Mutating a minibinder against an Acetobacteraceae polyketide cyclase/dehydrase/lipid transport protein

Target sequence: MPNFPDPRRHIDTQIEIATSPERVWSVLTDTEAYPSWNPFIRKLTGRLEPRQRLTVRLGGGKTDGGMVFHPEVVTVMPGRRLQWIGRLWGVPGLLTGTHDFEITQTGHGTLFRQSEAFAGVLLWFYDVETVRAEFIKMNRALKSRAEAA

Starting binder, a helical protein of 93 residues: SKEEERLRRIYIFVELLKSAVVARRKLEETEDEELKKEYLFGINLLYALLRKVAKKMTREEFDEAMEELEKIAGKDDEHVKFLKKRFEKVFNQ

Predicted complex (target, then binder):
Amino acid sequence: MPNFPDPRRHIDTQIEIATSPERVWSVLTDTEAYPSWNPFIRKLTGRLEPRQRLTVRLGGGKTDGGMVFHPEVVTVMPGRRLQWIGRLWGVPGLLTGTHDFEITQTGHGTLFRQSEAFAGVLLWFYDVETVRAEFIKMNRALKSRAEAA
Amino acid sequence: SKEEERLRRIYIFVELLKSAVVARRKLEETEDEELKKEYLFGINLLYALLRKVAKKMTREEFDEAMEELEKIAGKDDEHVKFLKKRFEKVFNQ
Repeated sequence: MPNFPDPRRHIDTQIEIATSPERVWSVLTDTEAYPSWNPFIRKLTGRLEPRQRLTVRLGGGKTDGGMVFHPEVVTVMPGRRLQWIGRLWGVPGLLTGTHDFEITQTGHGTLFRQSEAFAGVLLWFYDVETVRAEFIKMNRALKSRAEAA
Repeated sequence: SKEEERLRRIYIFVELLKSAVVARRKLEETEDEELKKEYLFGINLLYALLRKVAKKMTREEFDEAMEELEKIAGKDDEHVKFLKKRFEKVFNQ
């Protein structure tokens, strides 16, 4: 059986935030507060340390989407980067997402990037592009909270 | 090409079957009721996708895919047997 590469997709969003990288990081990592402000990641529990398994509840709006994921933390660089990787329902090859938050100091504040690399056979059937709107909603909410010191 | 499309259908079908075997094993192993609900949802989605691909396949392609699954997971595996029986009806004429 010849080997076919799994399809791949990338979603990359960013937003300028008029505050320090440290403030942005503190909002991002205060995960207990997510239900009060984060329209995309409604709840996140677990330790933000490499190799730790998180419980992430996505949702918002009437339908909630309802999805709960258990990704593994890959990278934690305080004030700079938070990355995790998850497999949909823990099933190999179906859909793997590497979620990445990057914080970069700019001359006037902070550049916040939220991105995800998707791979897996499910991409033959479904378009993950709809996730972009959710990332943008979260970026805007994070900006508002971080700037409201 | 037609041969590439044929092989792609078989590849996708096998990958979905492998995922279904894993998901069924996880359902049997888990005691967490919330995870059980998620695995059941995933299994039903996988079955719908398997049916969608199967409608485009020939009997020969189905047989080839099942031979590949049997090599990977074992022909005596209960989930392999179940999946073969479940989707074989699409091709029984």

The site on the target, a polyketide cyclase/dehydrase/lipid transport protein from Acetobacteraceae, is largely hydrophobic. It takes in the N-terminal loop (M1 to D6), loop residues V68 and H70, a loop from W89 to L94, and a helix bearing V121, L122, W124 and F125, followed by Y126. The binder meets it mainly with its first two helices. All structures and outcomes here come from computational prediction of the interface, not from measurement. Mutations are always in the binder, and each mutant is built on and compared with the running best, initially the starting binder.

The mutant L16A, K26S, L45Q, L49I is predicted to bind worse. Binder L16 rests on target F125, which alanine no longer reaches. Positions 45 and 49 keep target W89 and F125 respectively, but both let go of target Y126, and position 26 loses a marginal contact. Thinner hydrophobic cover over these aromatic rings is a plausible cause.

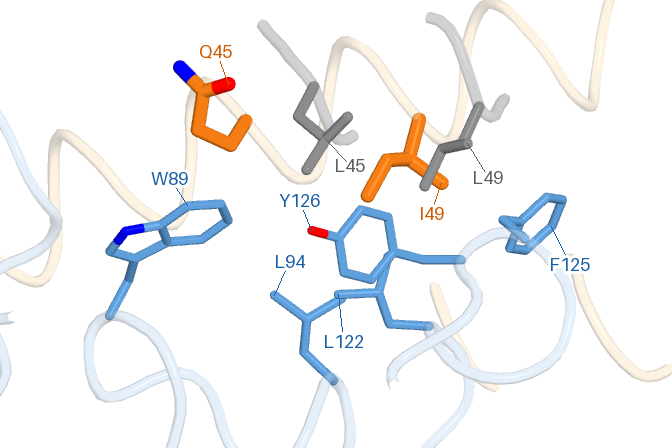
Binder L49I and L45Q near target W89, F125 and Y126, with old side chains gray, new ones orange and target residues blue. Throughout, dashed lines are the polar contacts of just the one model drawn; the description keeps to bonds found in a majority of the models.

Y11F, E38D, Y39F, G42N is expected to be a much weaker binder, and it has no reliable modelled pose. In the running best, binder Y11 hydrogen bonds to target D6 and the F4 backbone, which the phenylalanine ring cannot do. Asparagine at 42 also adds polar bulk beside target W89. Either could matter, as could the other two changes.

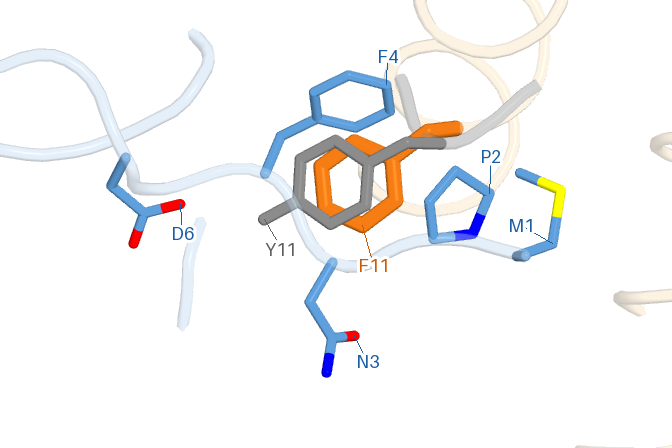
Binder Y11F with target M1, P2, N3, F4 and D6.

With R8K and L45I, predicted binding is about the same. Lysine lies against target F4 and W124 as arginine does, suggesting that either long, positive side chain suits these rings. Isoleucine at 45 keeps target W89 and gives up Y126.

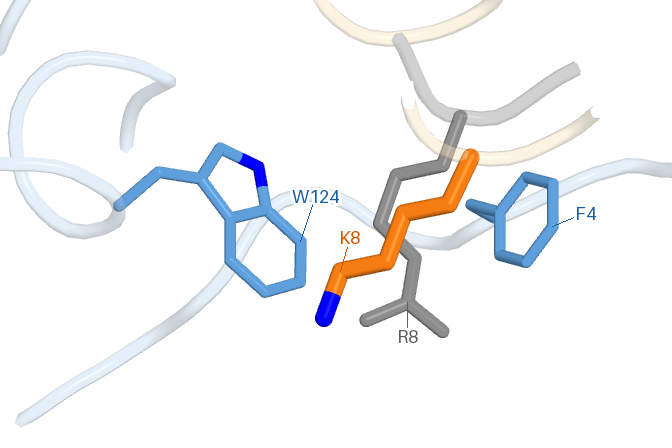
Binder R8K with target F4 and W124.

For A23L with E28A, the predicted effect is strongly positive. Alanine at 23 only grazes target V91, whereas leucine settles against both V91 and W89, although binder L45 loses W89. Position 28 makes no lasting target contact in either form, so better hydrophobic filling at 23 is the likelier explanation, though it is not tested alone. This mutant becomes the running best.

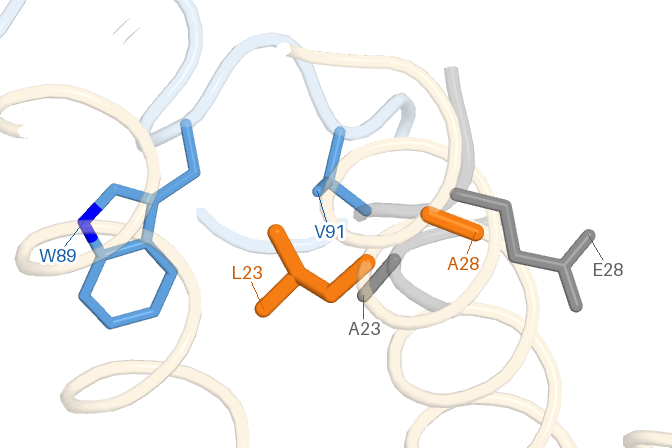
Binder A23L and E28A, shown with target W89 and V91.

R8E, F41I, L46K, I72V is predicted to bind much worse, and no dependable pose emerges. It reverses the charge lying against target F4 and W124, removes a binder ring from target W89, and puts a charge near target L94. Any of these could be costly. Binder I72 has no regular target contact to lose.

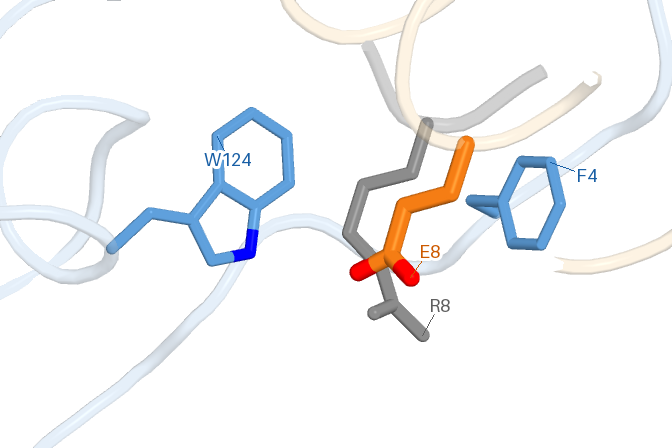
Binder R8E with target F4 and W124.

L16I with E38D leaves predicted binding essentially unchanged. Isoleucine holds target F125 and adds V121, while the shorter aspartate loses target V68 and the hydrogen bond that binder E38 makes to target H70. The changes may offset each other, or both may be minor.

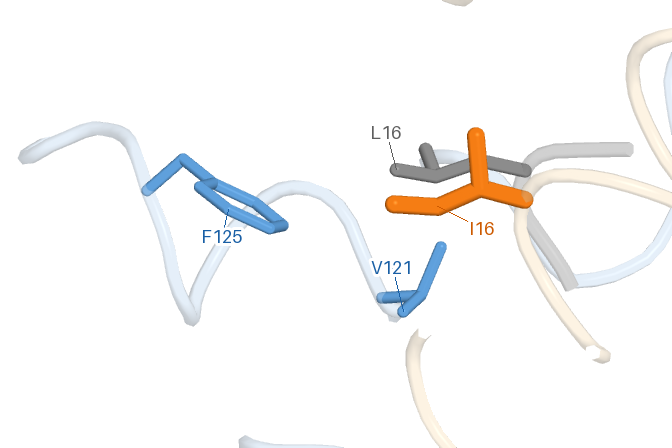
Binder L16I with target V121 and F125.

The mutant I10L, L23F, K26H, E38L is expected to be a far weaker binder and cannot be placed with confidence. Rings replace the binder side chains resting on target W89, G90 and V91, and may fit that loop poorly. Leucine at 38 also cannot hydrogen bond to target H70.

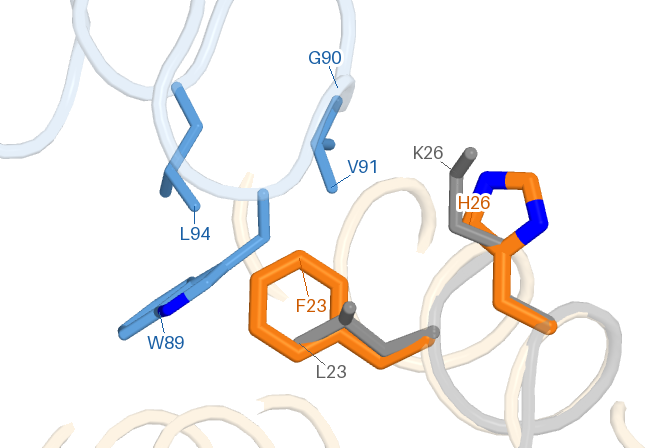
Binder L23F and K26H, laid onto the earlier design's pose, with target W89, G90, V91 and L94.

The predicted effect of Y11Q with L49W is negative. Glutamine hydrogen bonds to the target F4 backbone but loses D6. Tryptophan at 49 reaches target W89 and L122 as well as F125, yet binder Y39 and F41 come off W89, and binder V53 comes off F125. The large ring may be displacing its neighbours.

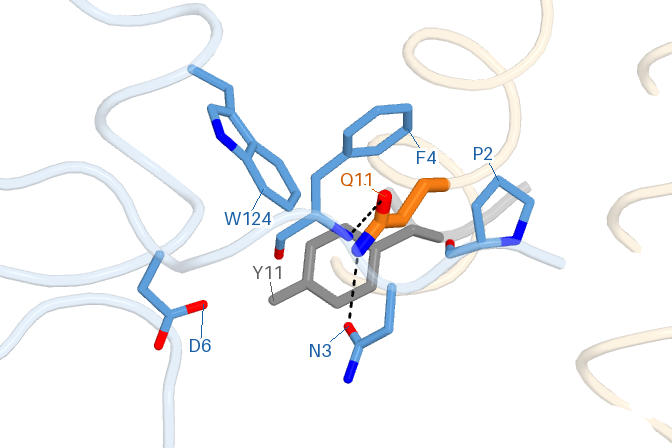
Binder Y11Q with target P2, N3, F4, D6 and W124.

Y11W, V14Y, L35Y, V53A is predicted to bind about as well as the running best. Tryptophan at 11 keeps target F4 and trades D6 for M1, which tyrosine at 14 also meets. Position 35 stays on target H70, alanine at 53 loses target F125, and binder E34 gains a salt bridge to target R57. The D6 hydrogen bond thus seems dispensable when other contacts compensate.

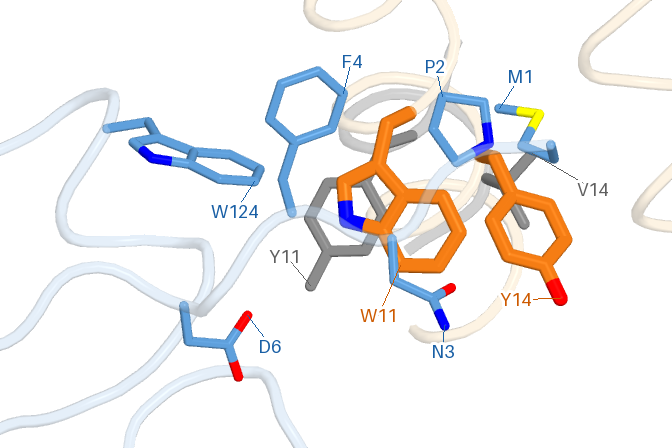
Binder Y11W and V14Y with target M1, P2, F4, D6 and W124.

L23Q with E38T is predicted to bind much worse. Glutamine keeps target V91 but loses W89, and threonine leaves target V68 and H70 for W89. Binder K26 and Y39 also lose their hold on target G90 and W89, respectively. Since shortening 38 to aspartate is tolerated alongside L16I, suspicion falls mainly on the polar amide at 23, in a hydrophobic spot.

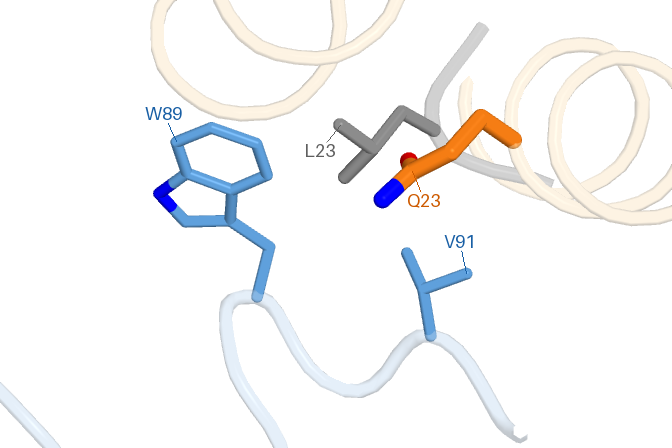
Binder L23Q with target W89 and V91.

E4R, E34Q, L40K, L45I is expected to be a stronger binder. Glutamate at 4 only brushes target F4, while arginine lies against it, as suits a long cation beside an aromatic ring. Isoleucine at 45 restores contact with target W89, and binder L46 gains target L94. Positions 34 and 40 stay clear of the target. L45I with R8K is neutral on the starting binder, which points tentatively to R4 or the more positive overall charge. All four mutations pass into the new running best.

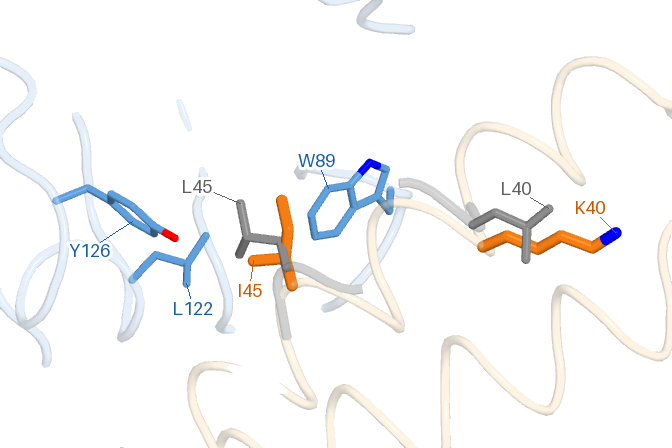
Binder L45I and L40K, shown with target W89, L122 and Y126.

For R4Q, S19N, L23Y, I45V, the predicted effect is strongly negative. Asparagine at 19 and tyrosine at 23 add hydrogen bonds to the target backbone at L94, L88 and W89, and valine at 45 keeps W89. However, position 4 largely withdraws from target F4, binder R8 loses target W124, and binder E15 moves close to the like-charged target D6. The bulkier residues may shift the first helix at a cost the new bonds do not repay.

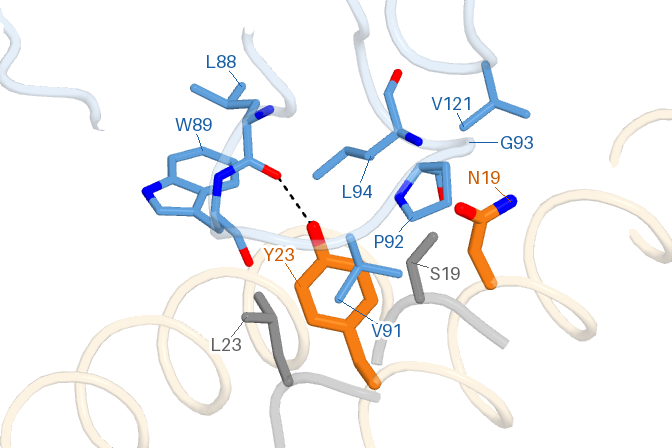
Binder L23Y and S19N with target L88, W89, V91, G93 and L94.

G42M with E68D is predicted to bind worse. Methionine turns a glancing contact with target W89 into a full one, and aspartate still meets target M1. Elsewhere, binder L7, I10 and V22 lose target P2, M1 and V91, respectively. Filling the space at 42 may lift the binder away, though E68D could also contribute.

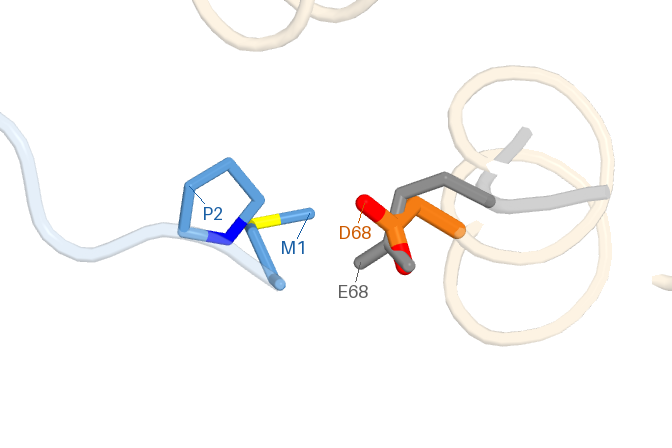
Binder E68D with target M1 and P2.

L7H, I12M, L16K, V22T is expected to be a much weaker binder, with no trustworthy pose. All four original residues make hydrophobic contacts: 7 with target P2 and F4, 12 with V121, W124 and F125, 16 with F125, and 22 with V91. Three become polar or charged, and burying lysine against target F125 looks especially unfavorable.

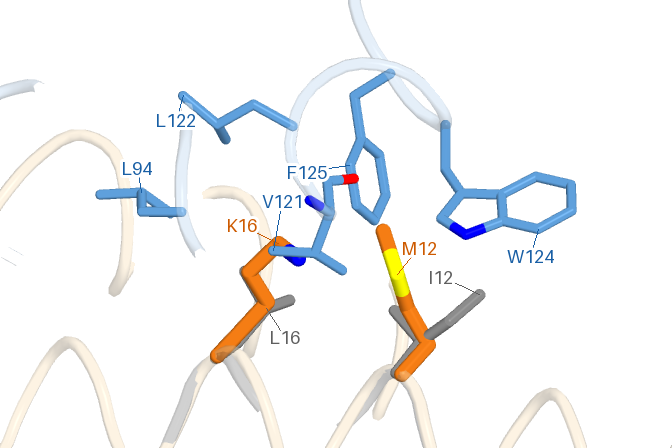
Binder I12M and L16K, laid onto the earlier design's pose, with target V121, W124 and F125.

Y11G, L16A, E38S, L49M has a negative predicted effect. Glycine forfeits the hydrogen bonds to target F4 and D6, alanine leaves target F125, and serine loses target V68 and H70. Methionine at 49 keeps target F125 and Y126 and adds L122, apparently too little to offset three shortened side chains.

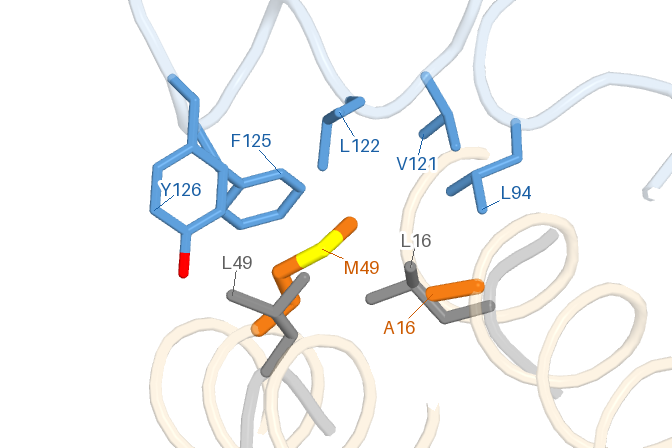
Binder L49M and L16A with target L122, F125 and Y126.

I45L, A48K, I72Q, R86K makes no appreciable difference to predicted binding. Leucine at 45 touches target W89 more lightly than isoleucine does, and the other three positions have no lasting target contact before or after. This again suggests that either hydrophobic residue serves at 45.

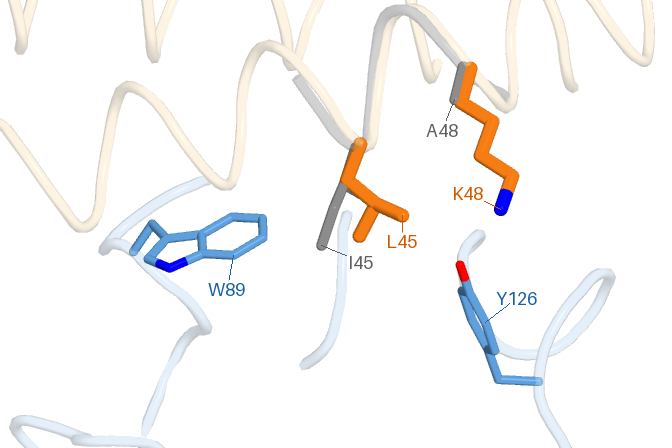
Binder I45L and A48K, shown with target W89 and Y126.

The best design overall carries E4R, A23L, E28A, E34Q, L40K and L45I. It has a confidently modelled interface and is predicted to bind much better than the starting binder.

Final sequence: SKERERLRRIYIFVELLKSAVVLRRKLAETEDEQLKKEYKFGINILYALLRKVAKKMTREEFDEAMEELEKIAGKDDEHVKFLKKRFEKVFNQ

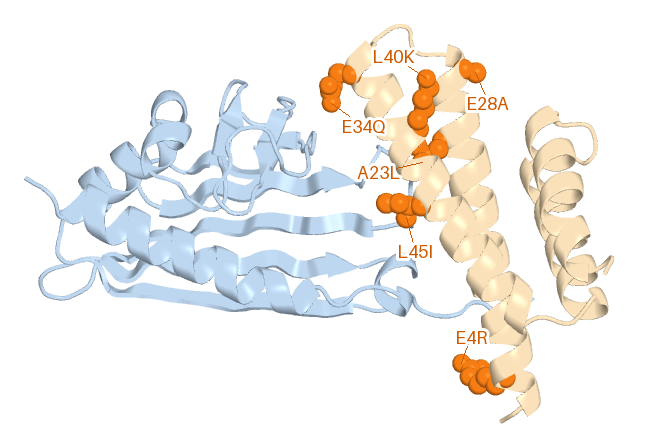
The whole final complex, with the target pale blue, the binder pale orange, and side chains that differ from the start as orange spheres.

The predictions favor closely fitting hydrophobic side chains over this target's exposed rings, although no mutation is tested alone. The clearest preference is leucine at binder position 23, against target W89 and V91; mutants with glutamine, phenylalanine or tyrosine there all fare much worse. Binder Y39, F41 and isoleucine or leucine at 45 flank target W89. Around target F125, the favored binder residues are I12, leucine or isoleucine at 16, and L49. At target F4, they are L7, arginine at 4, arginine or lysine at 8, and tyrosine at 11, or tryptophan with supporting changes. Binder E38 can hydrogen bond to target H70 but appears less essential. The predictions argue against shrinking position 11 or 16, putting polar or charged groups on the hydrophobic patches, placing an acid at 8, and adding bulk at 42 or 49, where new contacts can come at the expense of existing ones.